User: The target is hydrogenase-1 operon protein HyaF from Enterobacteriaceae: MWQAATADTLPDDSLLPPPVAGLMNGLPLAHELLAHVRDPALQPHSINLTQLPLSEADRLFLARLCGHGNIQIRISGYGESQINATALRHLWHVRCLDALKGPLLDSYEICPLPELVLAAPEDLADSRQRLDEVCRWLETR

The starting design is a 79-residue minibinder: DPKDLKIEIIINDDGKTILIIIDPNDGTITFKTEGKPDFTAKINPDEFLAVIMLLYAYKNGKPVKITFKDDGTLEIEVD

Structure prediction before any mutation:
Amino acid sequence: MWQAATADTLPDDSLLPPPVAGLMNGLPLAHELLAHVRDPALQPHSINLTQLPLSEADRLFLARLCGHGNIQIRISGYGESQINATALRHLWHVRCLDALKGPLLDSYEICPLPELVLAAPEDLADSRQRLDEVCRWLETR
Amino acid sequence: DPKDLKIEIIINDDGKTILIIIDPNDGTITFKTEGKPDFTAKINPDEFLAVIMLLYAYKNGKPVKITFKDDGTLEIEVD
């Protein structure tokens, strides 16, 4: 039998890693992440890093703050998508690379499950009735 | 080429690694874990979406039970 982990923690400012030399955009981004993760409503949110000028220190700072969760998803084909759970509740680190391994997307996603994973089943046969049964089974007590 | 699509899911559960491979081209799902033979089943859209919902339940810390039935299908329970 397989069981899910329960390990999300609520972040606060005391959990911020110590600043290091070369830290720039990483600190305000960390505060933005924490503000959204702390929100009890937990509205879906995306923080796109793709075009931001981030130093190595910025990336290390964010990685230390976010940590590693239990789930890693790799979608491969015409490129590669990596969807990694972080240690923070509902926070995912998403990277999409093109066929030449250049970054198309680098983002932190605040959501129960990233939509990129849900889009992968579109190539399978359409079976609405079976889907409705599974959803009811998961939602009932 | 959409025929090359593959989804690999790695779950680390208390020191054990569970690998789930979904191949939409073959319509198969494969479960691999240490100490057990690999298990491969044909998947239809309902079972594929059930695996997505399993990941949702797992991320939210809900217990999940997976049963591999004799007819080659799988059943997923979320508490």
């Amino acid at each position: 039998m397989w069981q899910a982990a329960t390990a999300d923690t609520l972040p606060d400012d005391s959990l911020l890693p110590p600043p290091v030399a070369g830290l720039m955009n990483g600190l305000p981004l960390a505060h933005e992440l924490l503000a959204h993760v702390r929100d009890p409503a937990l509205q879906p949110h995306s923080i796109n890093l793709t075009q931001l000028p981030l130093s190595e220190a910025d990336r290390l700072f964010l990685a230390r703050l976010c940590g590693h969760g239990n789930i890693q998803i790799r979608i491969s084909g015409y490129g590669e998508s990596q969807i990694n759970a972080t240690a923070l509740r509902h926070l995912w680190h998403v990277r999409c690379l093109d066929a030449l391994k250049g970054p198309l997307l680098d983002s932190y996603e605040i959501c129960p499950l990233p939509e990129l994973v849900l889009a992968a089943p579109e190539d399978l046969a359409d079976s609405r009735q079976r889907l409705d049964e599974v959803c009811r089974w998961l939602e009932t007590r | 080429d959409p025929k090359d699509l593959k989804i690999e899911i790695i779950i680390n559960d208390d020191g054990k690694t569970i690998l789930i491979i979904i191949d939409p081209n073959d319509g198969t799902i494969t479960f691999k874990t240490e100490g057990k033979p690999d298990f491969t089943a044909k998947i239809n859209p309902d079972e594929f979406l059930a695996v997505i919902m399993l990941l949702y339940a797992y991320k939210n810390g809900k217990p999940v039970k997976i049963t591999f039935k004799d007819d080659g299908t799988l059943e997923i329970e979320v508490d």

Where does it sit?

Model: Its first strand pairs with the target's Asn70 to Ser76 through backbone hydrogen bonds, and its helix reaches target Trp92 and Pro112. All structures and binding effects here are computed, not measured.

User: Is the binder variant Asn12Glu + Glu77Asp going to bind worse?

Model: No, about equally in the prediction, so the start remains the reference. Glu12 keeps the backbone pairing with target Asn70 and adds contact there, to no evident benefit. Position 77 stays off the interface.

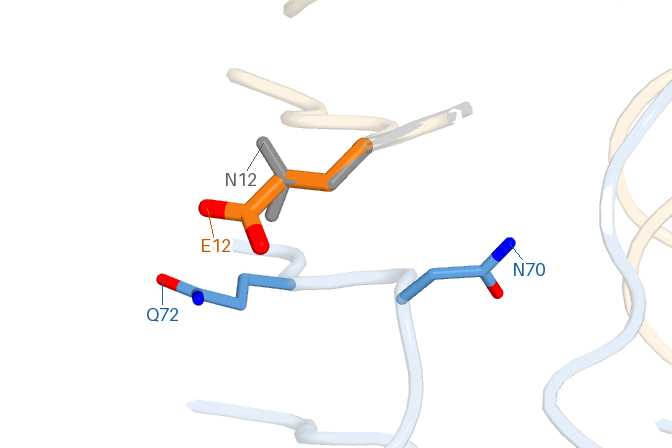
Asn12Glu beside target Asn70 and Gln72, with the old side chain gray, the new one orange and target residues blue. Dashes in these pictures mark polar contacts in a single prediction; the text counts only contacts that most of the models share.

User: Is Leu5Met + Pro24Ala + Asn60Glu bad news for binding?

Model: No, it is predicted to be very good news, and this becomes the reference. Flexible Met5 packs against target Ile75 and Asp123, where leucine only grazed the surface. Glu60 trades a hydrogen bond to target His90 for a salt bridge with Arg89. Ala24 makes no steady contact. The binder also shifts, and the credit cannot be divided.

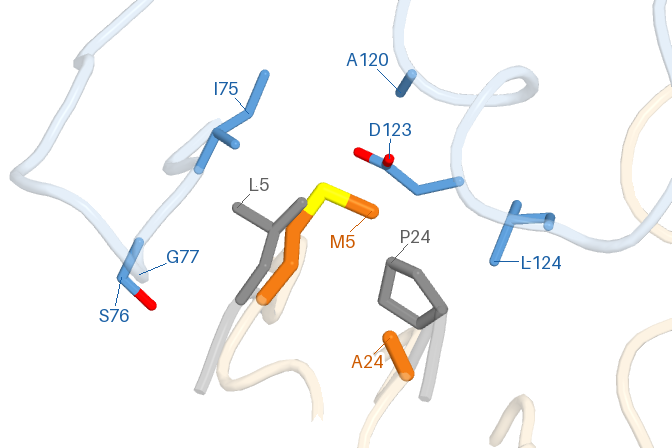
Leu5Met and Pro24Ala near target Ile75, Asp123 and Leu124.

User: Does Met5Gln + Pro45Ala + Glu60Ala strengthen the binder's hold?

Model: No, predicted binding stays roughly where it was, and the reference stands. Gln5 still touches target Ile75, Ala45 loosens from Arg130, and the salt bridge disappears. That bridge seems dispensable, though new contacts from binder Leu49 and Tyr56 may compensate.

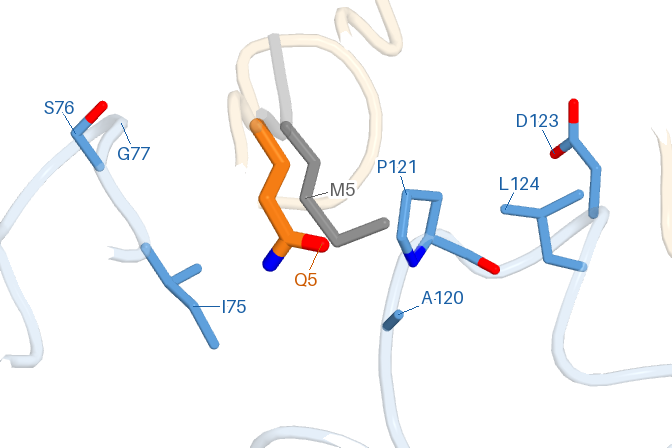
Met5Gln near target Ile75 and Asp123.

User: Will Glu8Phe + Leu49Ile + Tyr56Asp bind worse?

Model: Yes, worse in the model. Phe8 retains the backbone pairing with target Arg74, but Ile49 loses Val134, and Asp56 loses the tyrosine's packing against Trp137 and Arg141. A short, charged side chain is probably a poor replacement for that ring.

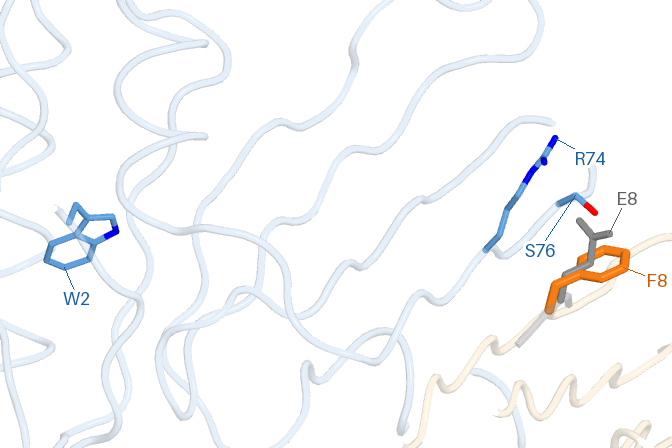
Glu8Phe near target Trp2, Arg74 and Ser76.

User: Is Leu19Phe + Phe48Thr + Ile52Met bad news?

Model: Yes, the prediction is weaker binding. Thr48 gives up phenylalanine's packing on target Pro121 and Leu124, perhaps because it is too small and polar. Met52 keeps target Leu113 and exchanges Val134 for Ile73 and Val117. Position 19 has no steady contact either way.

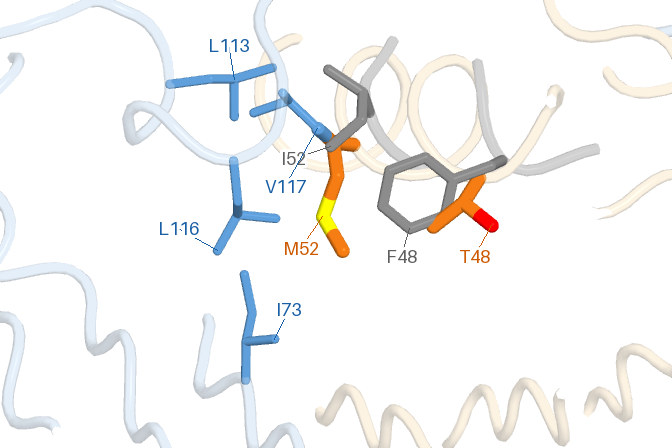
Ile52Met and Phe48Thr near target Ile73, Leu113 and Val117, with the old binder laid onto the new pose.

User: Does Ile10Thr + Ile52Leu tighten the hold?

Model: No, computed binding is about level, so neither is kept. Thr10 preserves the pairing with target Gln72, which uses only backbone atoms. Leu52 moves from target Leu113 and Val134 to Leu118, still among hydrophobic neighbours.

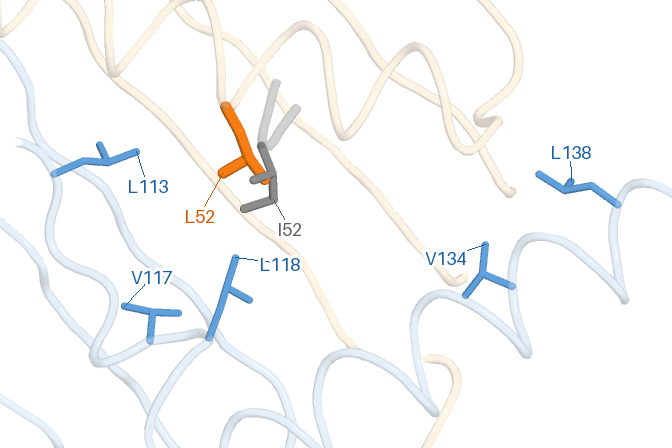
Ile52Leu among target Leu113, Leu118 and Val134.

User: Is Asn25Ile + Asn44Thr + Leu49Glu going to bind worse?

Model: No, it is expected to bind better and becomes the reference. Ile25 only brushes target Arg128, Thr44 stays clear, and Glu49 loses Val134. The binder shifts and its Tyr56 gains target Leu113, but these contacts hardly explain the improvement.

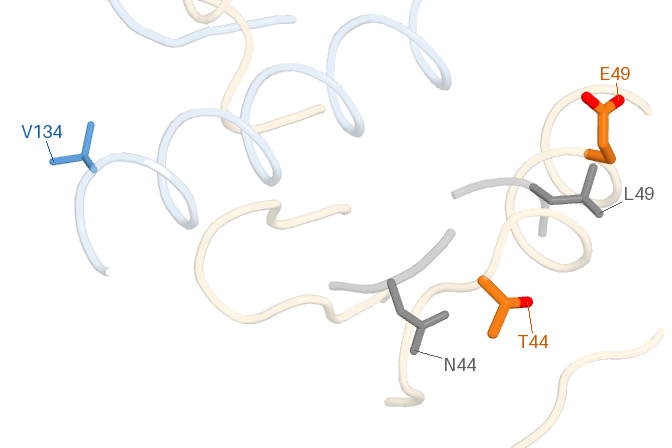
Leu49Glu and Asn44Thr with target Val134.

User: Is Ile7Phe + Glu8Met + Lys59Leu bad for binding?

Model: Yes, it is predicted to be bad. Beyond the existing contacts with target Ile75 and Trp92, Phe7 adds Ile73 and Ala120, and Leu59 adds Ile71. Met8 packs on target Arg74. Extra packing does not account for a loss; removing the charge opposite that arginine might.

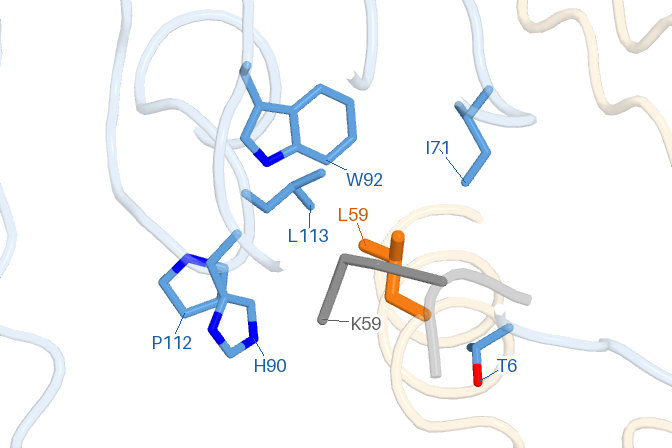
Lys59Leu near target Ile71, His90 and Trp92.

User: Does Glu8Arg + Asp26Asn + Tyr56Asn strengthen binding?

Model: No, predicted binding gets far weaker, with no reliable placement of the binder. Arg8 would face the like charge of target Arg74, and Asn56 lacks the ring that rested on Pro112 and Leu113. Either could be responsible. Asp26 had only skimmed target Arg128.

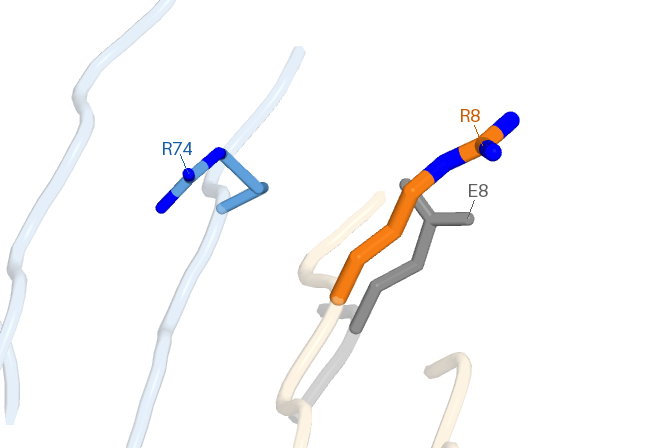
Glu8Arg with target Arg74.

User: Will Glu8Leu + Ile52Phe + Leu55Tyr bind worse?

Model: Yes, far worse in the model, and the binder's position is uncertain. In the reference, Ile52 rests on target Leu118, and Leu55 on Ile71 and Leu113. Two aromatic rings may overcrowd that patch, while Leu8 removes the acid opposite target Arg74.

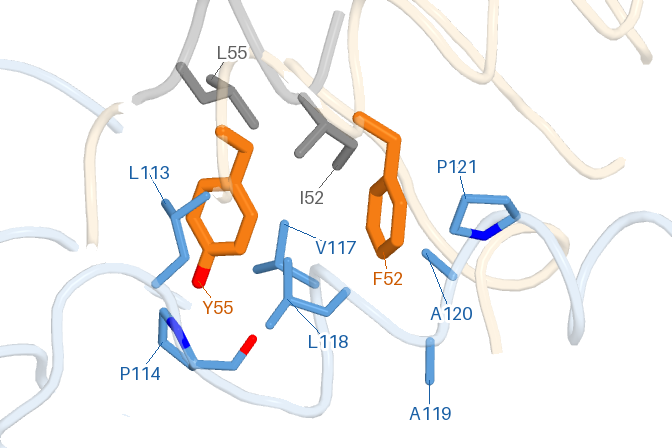
Leu55Tyr and Ile52Phe near target Leu113, Val117 and Leu118, laid onto the earlier design's pose.

User: Is Asp4Asn + Phe48Leu bad news?

Model: No, the prediction is good news, making this the reference. Asp4 scarcely reached target Ser76, whereas Asn4 packs on Ile75 and forms hydrogen bonds with Asp123 and, through backbone, Ser127. A neutral amide plausibly suits that acidic neighbour better. Leu48 keeps target Pro121 but loses Leu124, and binder Ile52 gains Val117.

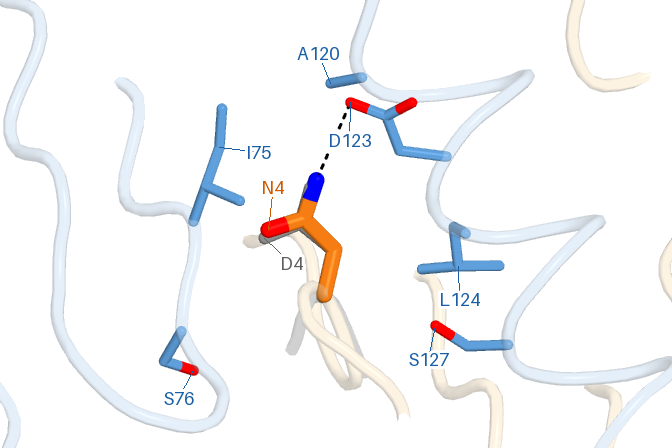
Asp4Asn near target Ile75, Asp123 and Ser127.

User: Does Lys3Val + Glu8Gln + Ala24Met improve the hold?

Model: No, computed binding falls sharply. Val3 loses the backbone pairing with target Tyr78. Gln8 keeps its pairing with target Arg74 but cannot form glutamate's salt bridge. Met24 still touches target Leu124 but loses a backbone hydrogen bond to Arg128. As the binder shifts, its Ile7 and Ile22 leave Leu124.

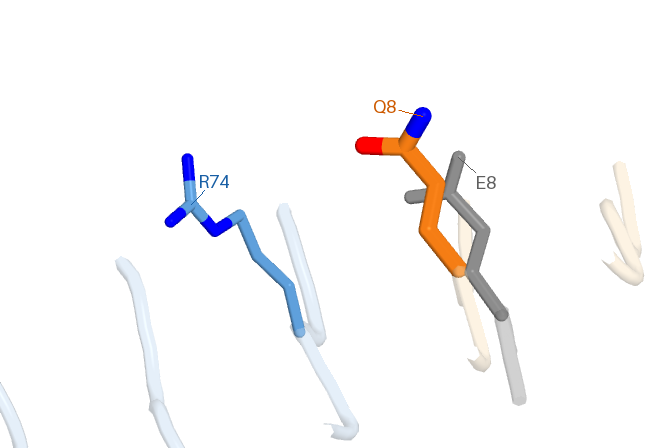
Glu8Gln with target Arg74.

User: Is Lys6Gly + Ile11Leu + Asp26Tyr going to bind worse?

Model: Yes, it is predicted to bind worse. Gly6 still pairs with target Ser76, Leu11 packs more closely on Ile71, and position 26 still only grazes Arg128. However, binder Asn4 loses target Ile75 and Ser127. Glycine's flexibility may loosen this end of the strand.

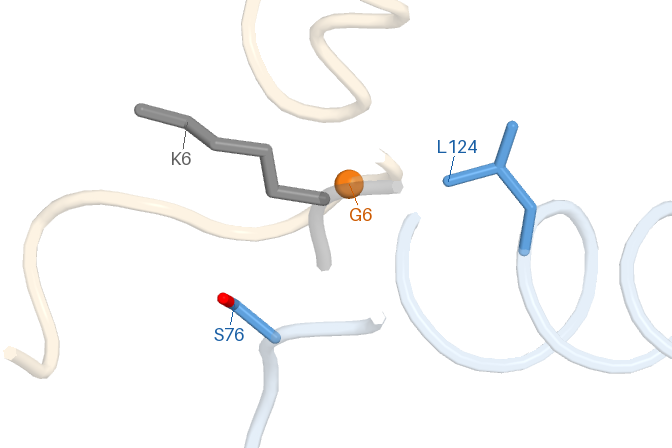
Lys6Gly near target Ser76 and Leu124.

User: Is Ile22Trp + Gly27Asp + Leu55Ala bad news?

Model: Yes, very bad in the prediction. Trp22 loses target Leu124, Asp27 loses a faint touch on Arg128, and Ala55 reaches neither Ile71 nor Leu113. Binder Asn4 and Met5 also lose contacts. Tryptophan may be too bulky here, and alanine too short.

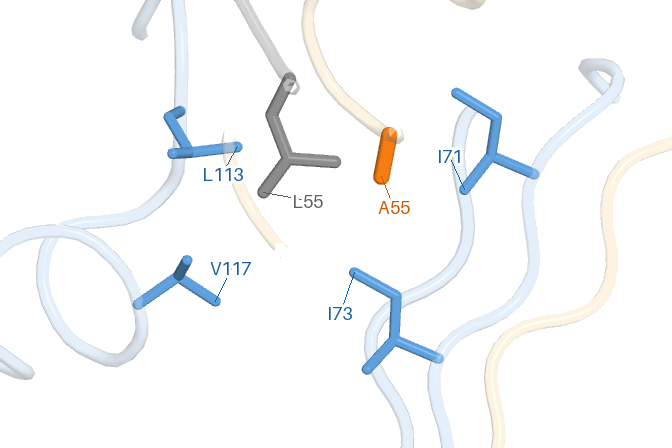
Leu55Ala near target Ile71, Ile73 and Leu113.

User: Does Asp1Ser + Lys3Glu + Ala50Asn strengthen the hold?

Model: Yes, modelled binding strengthens, and this becomes the reference. Glu3 keeps the backbone pairing with target Tyr78 and now packs against it too, a possible source of the gain. Ser1 gives up a backbone hydrogen bond to target Arg130 and just brushes Asp123. Position 50 stays off the interface.

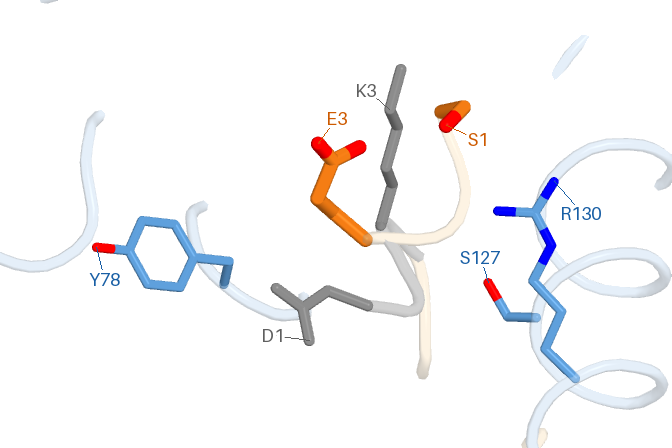
Lys3Glu and Asp1Ser near target Tyr78, Ser127 and Arg130.

User: Will Glu3Arg + Ile9Asn + Ile25Arg bind worse?

Model: Yes, far worse in the prediction, with no dependable arrangement of the complex. Asn9 puts a polar group where isoleucine packed on target Ile73, a likely cost. The arginines replace a residue paired with target Tyr78 and one skimming Leu131, adding positive charge near an arginine-bearing surface.

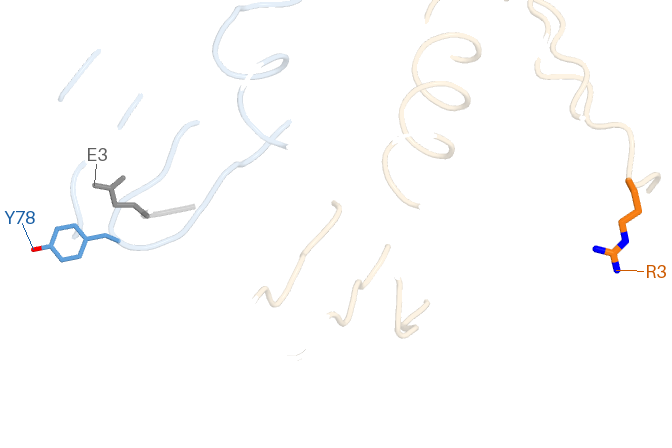
Glu3Arg with target Tyr78, laid onto the earlier design's pose.

User: Is Asn4Gly + Gly27Asp + Ile52Gly bad for binding?

Model: Yes, the computed loss is large. Gly4 gives up target Ile75, Asp123 and Ser127, Asp27 loses its light touch on Arg128, and Gly52 leaves Val117, Leu118 and Pro121. The glycines have no side chains to pack, and Gly52 may also destabilize the binder's helix.

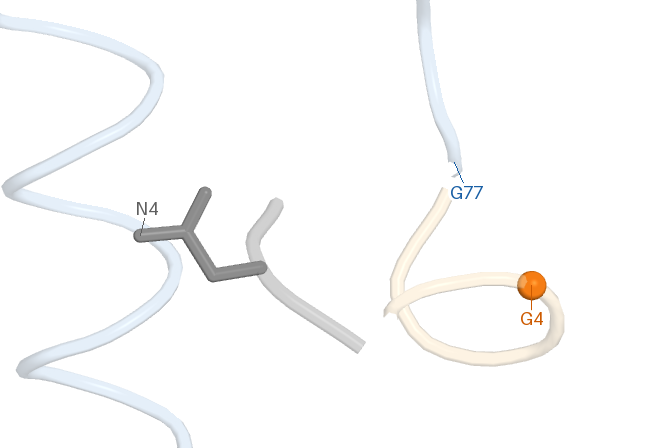
Asn4Gly near target Gly77, with the old binder laid onto the new pose.

User: Which design comes out best?

Model: The reference set by Asp1Ser + Lys3Glu + Ala50Asn, which is predicted to bind far better than the start: SPENMKIEIIINDDGKTILIIIDAIDGTITFKTEGKPDFTAKITPDELENVIMLLYAYKEGKPVKITFKDDGTLEIEVD

It also carries Asp4Asn, Leu5Met, Pro24Ala, Asn25Ile, Asn44Thr, Phe48Leu, Leu49Glu and Asn60Glu.

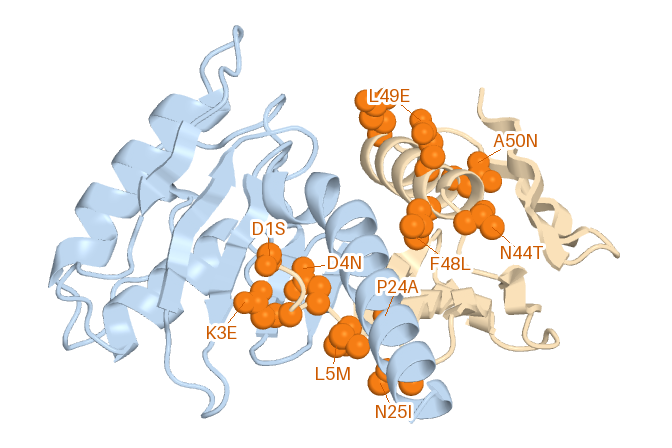
The whole final complex, with the target pale blue, the binder pale orange and side chains that differ from the start as orange spheres.

User: What does this target want from a binder?

Model: The predictions favor backbone pairing from binder residues 3 to 12 along target Asn70 to Tyr78. Along that stretch they favor Glu3 against Tyr78, neutral Asn4 beside Asp123, Met5 or glutamine next to it, and isoleucines at 7 and 9 over Ile75 and Ile73. Glu8 opposite target Arg74 looks valuable: every variant replacing it fares worse, though its salt bridge is not always present.

They also favor medium-sized aliphatic side chains at binder positions 22, 48, 52 and 55, covering target Ile71, Leu113, Val117, Leu118, Pro121 and Leu124, with Tyr56 alongside and Lys59 on target Trp92.

The changes to avoid appear to be large rings at 22, 52 or 55, small or polar replacements for the hydrophobic contacts at 9, 48, 52, 55 and 56, glycine at 4 or 6, aspartate at 27, and added arginines facing the target. Because substitutions always come in groups, each of these preferences is an inference.